Our target was a helix-turn-helix domain-containing protein. The site lay mostly along one helix, rich in aromatic side chains, and extended into the neighboring loops and strands.

The target sequence was: MPYLDHQPEDTWQKRLFDKLKNVEDKLDRLLVLREQEIDTTIRPPLKPEYLDIIDVSKILKVEQKTIYNWVWAGKIPYLKANGRLLFLREEIDEMLRKRDGW

The binder was an antibody Fv, and it started as: VH: QVQLVQSGAEVKKPGASVKVSCKASGYTFTDYIMNWVRQATGQGLEWMGWIIAYDGRTGYAQKFQGRVTMTRNTSISTAYMELSSLRSEDTAVYYCARFDTSGDKVSLDYWGQGTTVTVSS VL: QSVLTQPPSVSAAPGQKVTISCSGSSSNIGNHTVSWYQQLPGTAPKLLIYDNNQRPSGIPDRFSGSKSGTSATLGITGLQTGDEADYYCGTKDTSPRRQIVFGGGTKLTVL

This is the structural model for those sequences.
């Protein structure tokens, strides 16, 4: 399973597992907080936000087919997890900020 | 029904350029990547590059970098491949082929009829 | 030399089975799906198999594909004289940049 187009490729599985584990840990903490508190306005800090292709389609205002073409061509930053495409919100936002060069 | 119709045969001298067109019909042109593949007589298929019809961005095979330019005109659903500084080794049939992607897949599902380019002095 | 290695030719009698191999590496077949193309004499190539083992509409089930490790195989059963053609494997290669690579082609003769 590739992660990013960076060397060495042997580390992509570890990087993906580390990211998934980090998400799992954050979800566990959110569940504990909900059970122990608080229906006050406390919000846990936002960490990397993962988007699916539908989310990106809405954000970039392009059809999903275009995003698939960009993924294949390496023209949009993406991650794969178990055959699913995921996108980091920060990277998509950065892409939008640089539209003029796009 | 999907159709890719290419421009006619060309005879060129060494050092000239050639521009082959590929008119698409039967589908939404801007939804796909168009590829160009050539084949010299009695030889195998050689991938030259792709163009994203939506935005015109390209990727070229290293062998052709600097000599090939791929463009498109979305208003007439037409892709173009221009090869400059022609040599006799560029004598080949040039094909456009539509590329349907689903992530990392390779599927050249429809091909043009081919355009013969002959480079001779 | 092509990045993907195919035997230059194969032959078999009508009604028989033949397989055509396609060998690559981790930068191509090992991590990407394989497609196969049939090129009848004097014609453009035609998509025969995609996504390793899927047949487009109109391709009979006597054509099959598989992939294992860094190799792919096209299988053709019930050979007919109309199957005489050149066959190419193709896939994505990410070394060094995103590109499409083809095998050198295999000429099938039906004797």
């Amino acid at each position: 399973m590739p992660y990013l187009d960076h060397q060495p490729e042997d580390t992509w599985q570890k990087r993906l597992f580390d990211k998934l584990k980090n998400v799992e840990d954050k979800l566990d903490r959110l569940l504990v907080l909900r059970e122990q508190e608080i229906d006050t306005t406390i919000r846990p800090p936002l960490k990397p936000e993962y988007l699916d292709i539908i989310d990106v389609s809405k954000i970039l205002k392009v059809e999903q087919k275009t995003i698939y073409n960009w993924v294949w061509a390496g023209k949009i930053p993406y991650l794969k997890a178990n055959g699913r495409l995921l996108f980091l919100r920060e990277e998509i936002d950065e892409m939008l900020r640089k539209r003029d060069g796009w | 029904q999907v159709q890719l119709v290419q421009s006619g045969a060309e005879v060129k001298k060494p050092g000239a350029s050639v521009k082959v067109s590929c008119k698409a019909s039967g589908y939404t042109f801007t939804d796909y990547i168009m590829n160009w593949v050539r084949q010299a007589t009695g030889q195998g298929l050689e991938w030259m590059g792709w163009i994203i019809a939506y935005d015109g961005r390209t990727g070229y095979a290293q062998k052709f970098q600097g000599r090939v330019t791929m463009t498109r005109n979305t208003s007439i659903s037409t892709a173009y491949m221009e090869l400059s500084s022609l040599r006799s080794e560029d004598t080949a049939v040039y094909y456009c082929a539509r590329f349907d992607t689903s992530g990392d897949k390779v599927s050249l599902d429809y091909w043009g009829q081919g355009t013969t380019v002959t480079v001779s002095s | 030399q092509s990045v993907l290695t195919q035997p230059p030719s194969v032959s078999a009698a009508p009604g028989q089975k033949v397989t055509i191999s396609c060998s690559g590496s981790s930068s191509n077949i090992g991590n990407h799906t394989v497609s196969w193309y049939q090129q009848l004499p004097g014609t453009a190539p035609k998509l025969l198999i995609y996504d390793n083992n899927q047949r487009p509409s109109g391709i009979p089930d006597r054509f099959s594909g598989s992939k294992s490790g860094t190799s792919a195989t096209l299988g053709i059963t019930g050979l007919q004289t109309g199957d005489e053609a050149d066959y190419y494997c193709g896939t994505k290669d990410t070394s060094p940049r995103r590109q499409i690579v083809f095998g050198g082609g295999t000429k099938l003769t039906v004797l």

Nobody measured binding here; every structure and outcome I'll describe was a computational prediction. I'll mark the antibody's heavy and light chains H: and L:, numbering each sequentially, and leave target residues without a prefix. Each mutant was built on, and compared with, the best design so far, which I'll call the parent.

At the start, side chains from both antibody chains surrounded the target's Trp72. Nearby, H:Thr101 hydrogen-bonded to Asn69, while H:Asp100 and H:Asp104 formed salt bridges with Lys65 and Lys80, respectively.

The first edit was H:T101M, in CDR-H3, and the predicted hold on the target became far looser. Threonine had rested against Trp72 while bonding to Asn69. Methionine is longer and has no hydroxyl, so it may have been a poor fit, but the model produced no reliable complex to inspect.

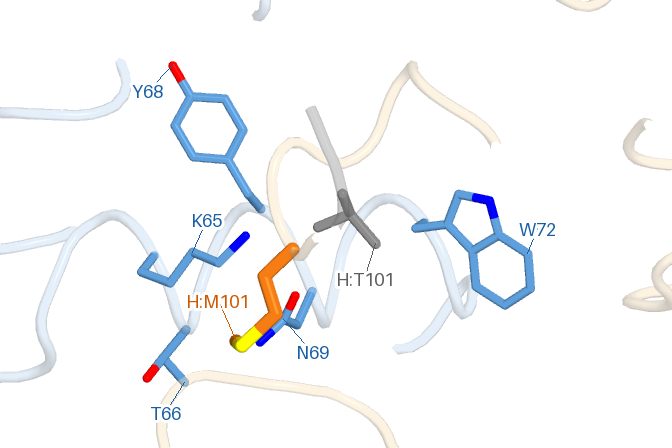
H:T101M is overlaid on the parent's pose, with the old side chain gray, the new one orange, and target residues, including Asn69 and Trp72, blue. These views use one predicted model apiece and draw its polar contacts as dashes; the discussion ignores those that don't recur across predictions.

Next came H:D104L with L:R98P; relative to the parent, predicted binding improved. In CDR-H3, leucine exchanged the salt bridge for contact with Tyr68, Lys80 and Leu85, whose ring and hydrocarbon chains offered a plausible nonpolar patch. In CDR-L3, proline gave up arginine's hydrogen bonds to Tyr78 and the Trp72 backbone but still touched Ala73. H:Thr101 also gained a bond to the Asn69 backbone. Neither edit could be credited alone, and both went into the new parent.

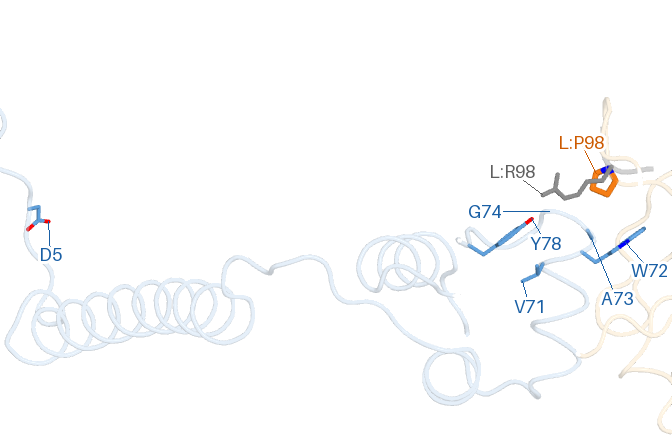
L:R98P is shown with the target's Trp72, Ala73, Gly74 and Tyr78.

According to the model, H:D100G greatly decreased binding. The aspartate had paired with Lys65, and with glycine there the antibody could not be placed with confidence. Losing the charge was one likely cause, and added flexibility in CDR-H3 was another.

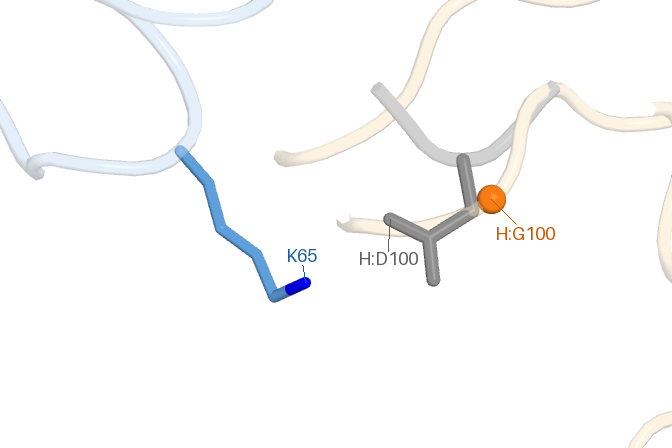
H:D100G is overlaid on the parent's pose beside the target's Lys65.

H:D31I with L:K92D gave a much worse predicted binder. In CDR-H1, H:Asp31 had touched Lys65 and bonded through its backbone to Asn69. In CDR-L3, L:Lys92 had lain against Trp72 and donated a hydrogen bond to its backbone, something a charged aspartate side chain cannot do. With no trustworthy pose, and both edits made together, the cause remained unresolved.

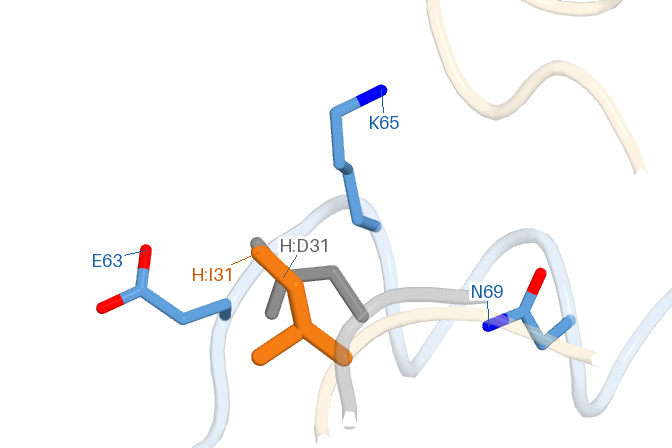
H:D31I is superimposed on the parent's pose near the target's Glu63, Lys65 and Asn69.

When H:G103Y was modeled, the stability of the complex was essentially unaffected. This CDR-H3 glycine had only grazed Tyr68. Tyrosine made fuller contact, while H:Thr101 lost some packing against Asn69. Perhaps those effects canceled out, and the parent kept its glycine.

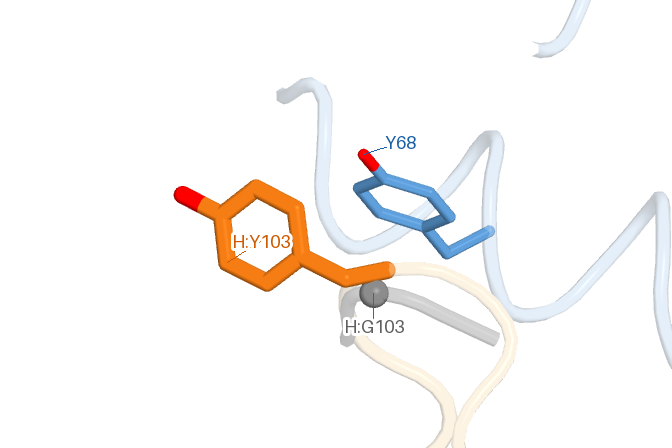
H:G103Y appears beside the target's Tyr68, with the parent overlaid on the mutant's pose.

The next change was H:D100Y with H:S102Y, and the predicted hold was looser. Both CDR-H3 residues had engaged Lys65, aspartate by a salt bridge and serine by a hydrogen bond. Two bulky rings probably suited that charged partner less well, although their placement was too uncertain to tell.

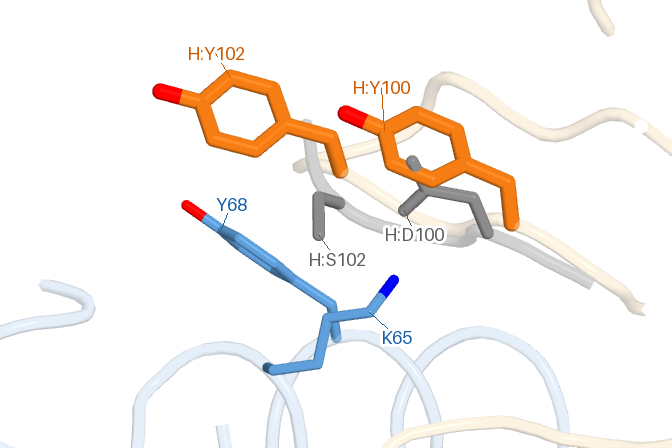
H:D100Y and H:S102Y are shown with the target's Lys65 and Tyr68.

For H:W50L with H:I52A, computed binding deteriorated sharply relative to the parent. In CDR-H2, the tryptophan had covered Trp72 and Ala73, and the isoleucine had met Trp70. No dependable binding geometry emerged. Shrinking both side chains presumably removed too much nonpolar surface from beside the helix.

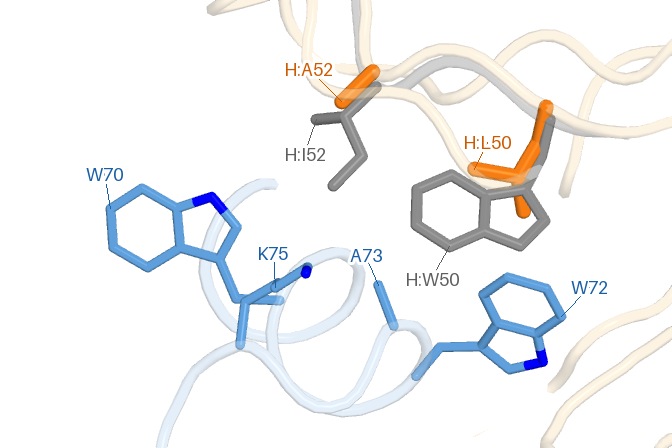
H:W50L and H:I52A are overlaid on the parent's pose near the target's Trp70, Trp72 and Ala73.

The model indicated that H:I52D with H:D100W greatly decreased binding. One edit put a charge where isoleucine had met Trp70, and the other replaced the acidic partner of Lys65 with a large ring. Either could have been costly, and the model did not settle on a complex.

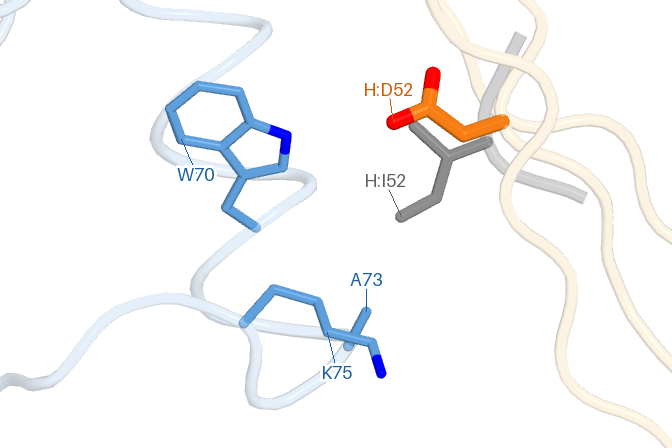
H:I52D is superimposed on the parent's pose with the target's Trp70, Ala73 and Lys75.

H:D31Y with H:I52L made a worse binder in the prediction. Tyrosine preserved the Lys65 contact and the backbone bond to Asn69, and also reached Glu63. Leucine touched Asn69 instead of Trp70, and Trp70 lost its hydrogen bond with H:Asp55. H:Thr101 also lost packing against Asn69. The disturbance around Trp70 may have outweighed the added contact, but neither edit was tested alone.

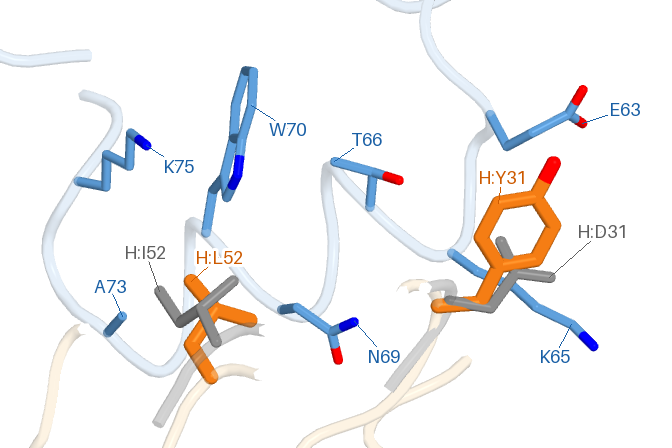
H:D31Y and H:I52L are shown with the target's Glu63, Lys65, Asn69 and Trp70.

When H:L104I was modeled, the complex was destabilized. Leucine had spanned Tyr68, Lys80 and Leu85, whereas isoleucine kept only Leu85. H:Thr101 lost its bond to the Asn69 backbone, although H:Val106 gained contact with Trp72. These side chains are isomers, so the result suggested that this patch was sensitive to where the side chain branched.

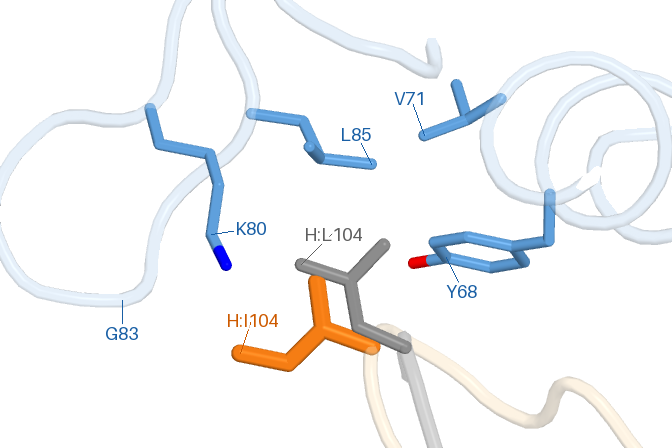
H:L104I appears among the target's Tyr68, Lys80 and Leu85.

Then the edit was H:Y32T, in CDR-H1, and the computed hold loosened. Tyrosine had both lain against Lys65 and hydrogen-bonded to it, while threonine merely brushed Asn69. Lys65 gained a salt bridge with H:Asp31 but lost its links to H:Asp100 and H:Ser102. The ring had apparently helped position that lysine toward CDR-H3.

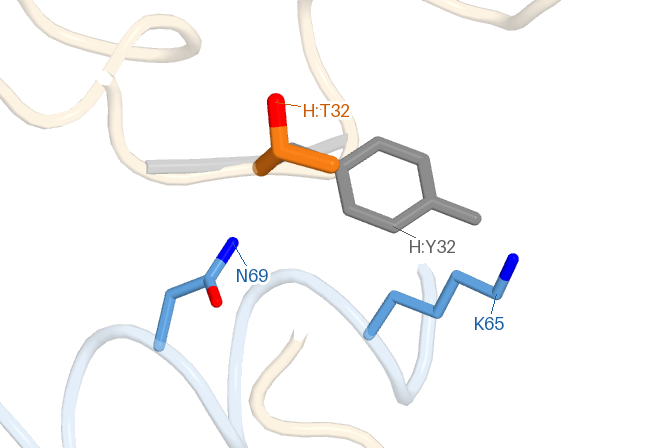
H:Y32T is shown with the target's Lys65 and Asn69.

With H:T101K, predicted binding deteriorated greatly against the parent. Threonine had nestled among Tyr68, Asn69 and Trp72, bonding to both the side chain and the backbone of Asn69. The lysine mutant had no convincing pose. As with methionine, a long side chain seemed ill suited to that confined spot.

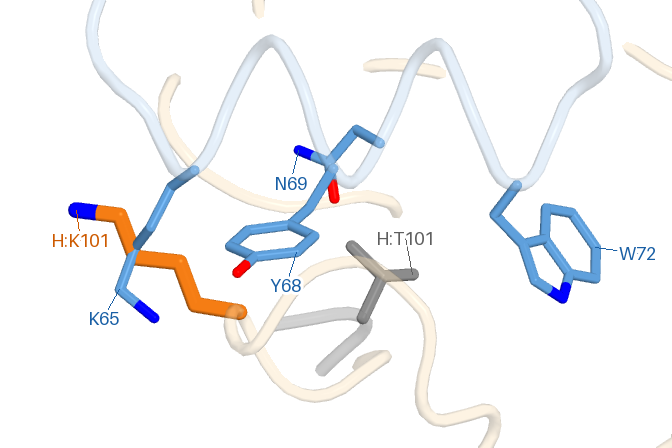
H:T101K is overlaid on the parent's pose among the target's Tyr68, Asn69 and Trp72.

According to the model, H:Y54N left binding about the same. This CDR-H2 tyrosine had touched Val62, Thr66 and Trp70, while asparagine made no persistent contact. Elsewhere, L:Asn31 gained a backbone hydrogen bond to Lys80, and H:Asp31 came near the like-charged Glu63. The ring appeared dispensable despite its contacts, but the edit was not carried forward.

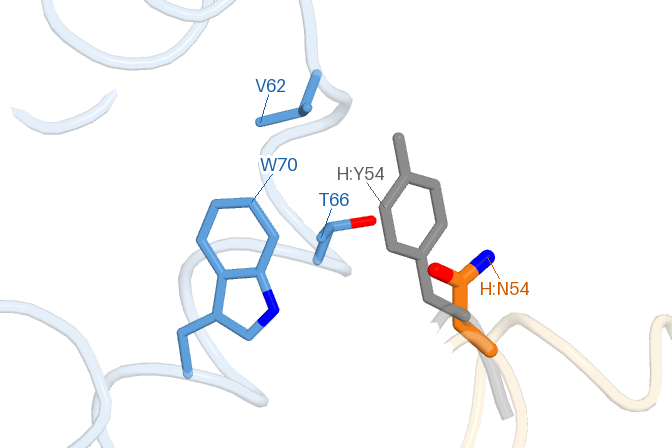
H:Y54N appears beside the target's Val62, Thr66 and Trp70.

H:V106I brought no real change in predicted binding. At this CDR-H3 position, valine and isoleucine both only skimmed Trp72, and the mutant lost some packing between H:Thr101 and Asn69. The extra carbon seemed to add nothing useful, so the parent stayed.

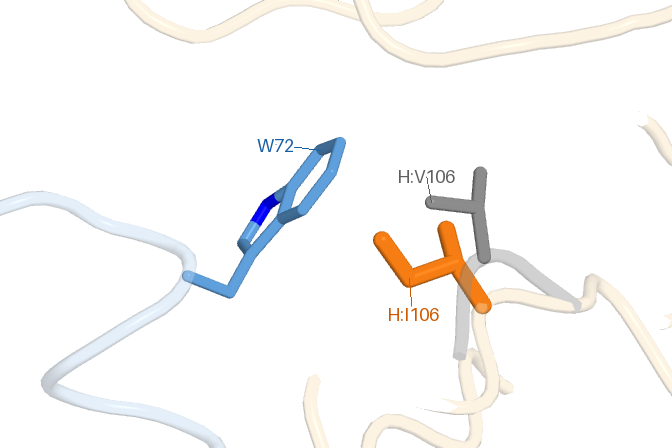
H:V106I is shown next to the target's Trp72.

When H:I52T was modeled, the complex was strongly destabilized. Isoleucine had leaned on Trp70, and with threonine the antibody's placement became uncertain. Threonine branches similarly but is smaller and polar. Together with the alanine, aspartate and leucine mutants, this single edit suggested that both nonpolar bulk and shape mattered here.

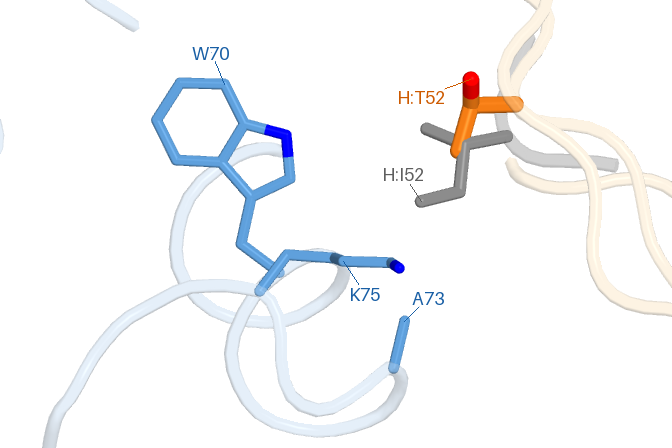
H:I52T is overlaid on the parent's pose near the target's Trp70, Ala73 and Lys75.

The next edit was H:T101V, and the predicted grip was looser. Valine still sat among Tyr68, Asn69 and Trp72, but without a hydroxyl it lost the hydrogen bonds to Asn69. H:Leu104 lost contact with Tyr68, while H:Val106 gained it with Trp72. Valine cost less than methionine or lysine had, suggesting that compact shape preserved the fit and the hydroxyl contributed something further.

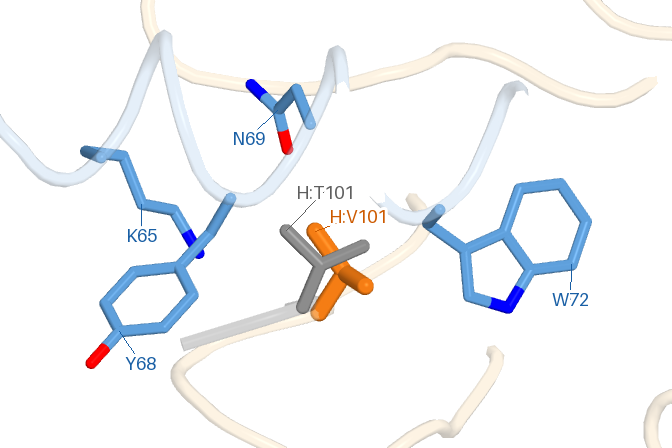
H:T101V appears among the target's Tyr68, Asn69 and Trp72.

For H:F99L, predicted binding improved greatly over the parent. At the base of CDR-H3, both phenylalanine and leucine contacted Trp72. H:Ile52 gained contact with Ala73, and H:Thr101 lost packing against Asn69. Those small shifts did not explain so large an effect, though the smaller leucine may have let Trp72 seat more comfortably. This mutant became the parent.

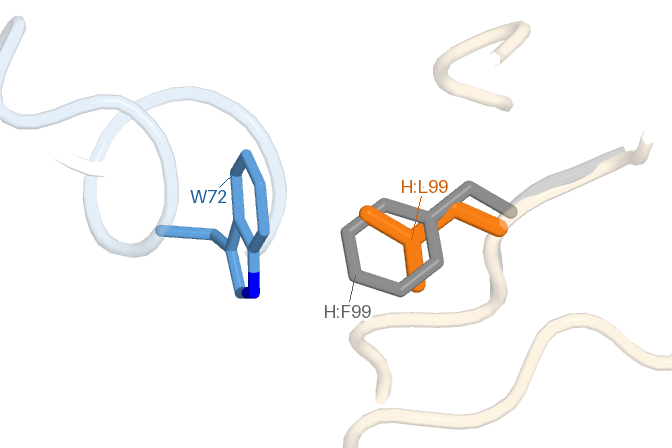
H:F99L is shown against the target's Trp72.

According to the model, H:Y54E with H:V106E increased binding. H:Glu54 gave up tyrosine's contact with Trp70 but stayed against Thr66 and hydrogen-bonded to it. H:Glu106 rested against Trp72, which valine had scarcely reached, perhaps because glutamate is longer. H:Asp31 gained a salt bridge with Lys65 and H:Thr101 regained its Asn69 packing, while H:Ile52 left Ala73 and H:Asp55 lost its bond to Trp70. Both edits were kept, with their separate contributions unknown.

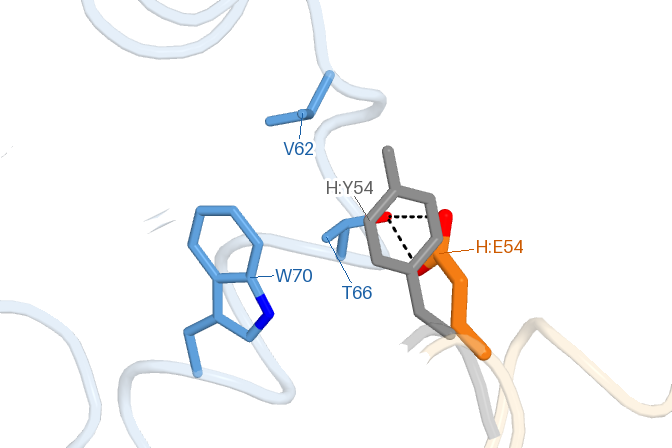
H:Y54E appears with the target's Val62, Thr66 and Trp70.

That mutant was the best design overall, carrying H:Y54E, H:F99L, H:D104L, H:V106E and L:R98P. It had a confidently modeled interface and was predicted to bind far better than the starting antibody.

Its sequence was: VH: QVQLVQSGAEVKKPGASVKVSCKASGYTFTDYIMNWVRQATGQGLEWMGWIIAEDGRTGYAQKFQGRVTMTRNTSISTAYMELSSLRSEDTAVYYCARLDTSGLKESLDYWGQGTTVTVSS VL: QSVLTQPPSVSAAPGQKVTISCSGSSSNIGNHTVSWYQQLPGTAPKLLIYDNNQRPSGIPDRFSGSKSGTSATLGITGLQTGDEADYYCGTKDTSPRPQIVFGGGTKLTVL

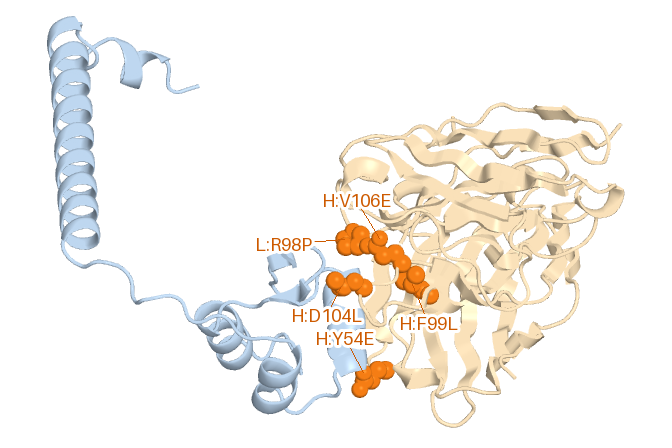
The whole final complex shows the target in pale blue and the binder in pale orange, with side chains that differ from the start as orange spheres.

So what did this target want from a binder? The predictions favored a closely fitted enclosure around Trp72, built from H:Trp50, H:Leu99, H:Glu106, L:Pro98 and L:Ile100, with L:Lys92 bonding to its backbone. Leucine was much preferred to phenylalanine at H:99. They also favored a compact hydroxyl-bearing threonine at H:101 to meet Asn69, and leucine at H:104 to span Tyr68, Lys80 and Leu85.

Around Lys65, they favored acidic and hydrogen-bonding neighbors, with H:Asp31 supplying the final salt bridge. They also supported keeping H:Tyr32, H:Asp100 and the nonpolar H:Ile52: replacing any one lowered predicted binding in an earlier parent, although none was among the final design's direct contacts. H:54, H:103 and H:106 were more permissive, with glutamates at H:54 and H:106 favored as a pair.

The predictions argued against long side chains at H:101, small or polar ones at H:52, and removing the acid at H:100. Even swapping leucine for isoleucine at H:104 carried a predicted cost, so the favored side chains matched this surface in shape as well as chemistry.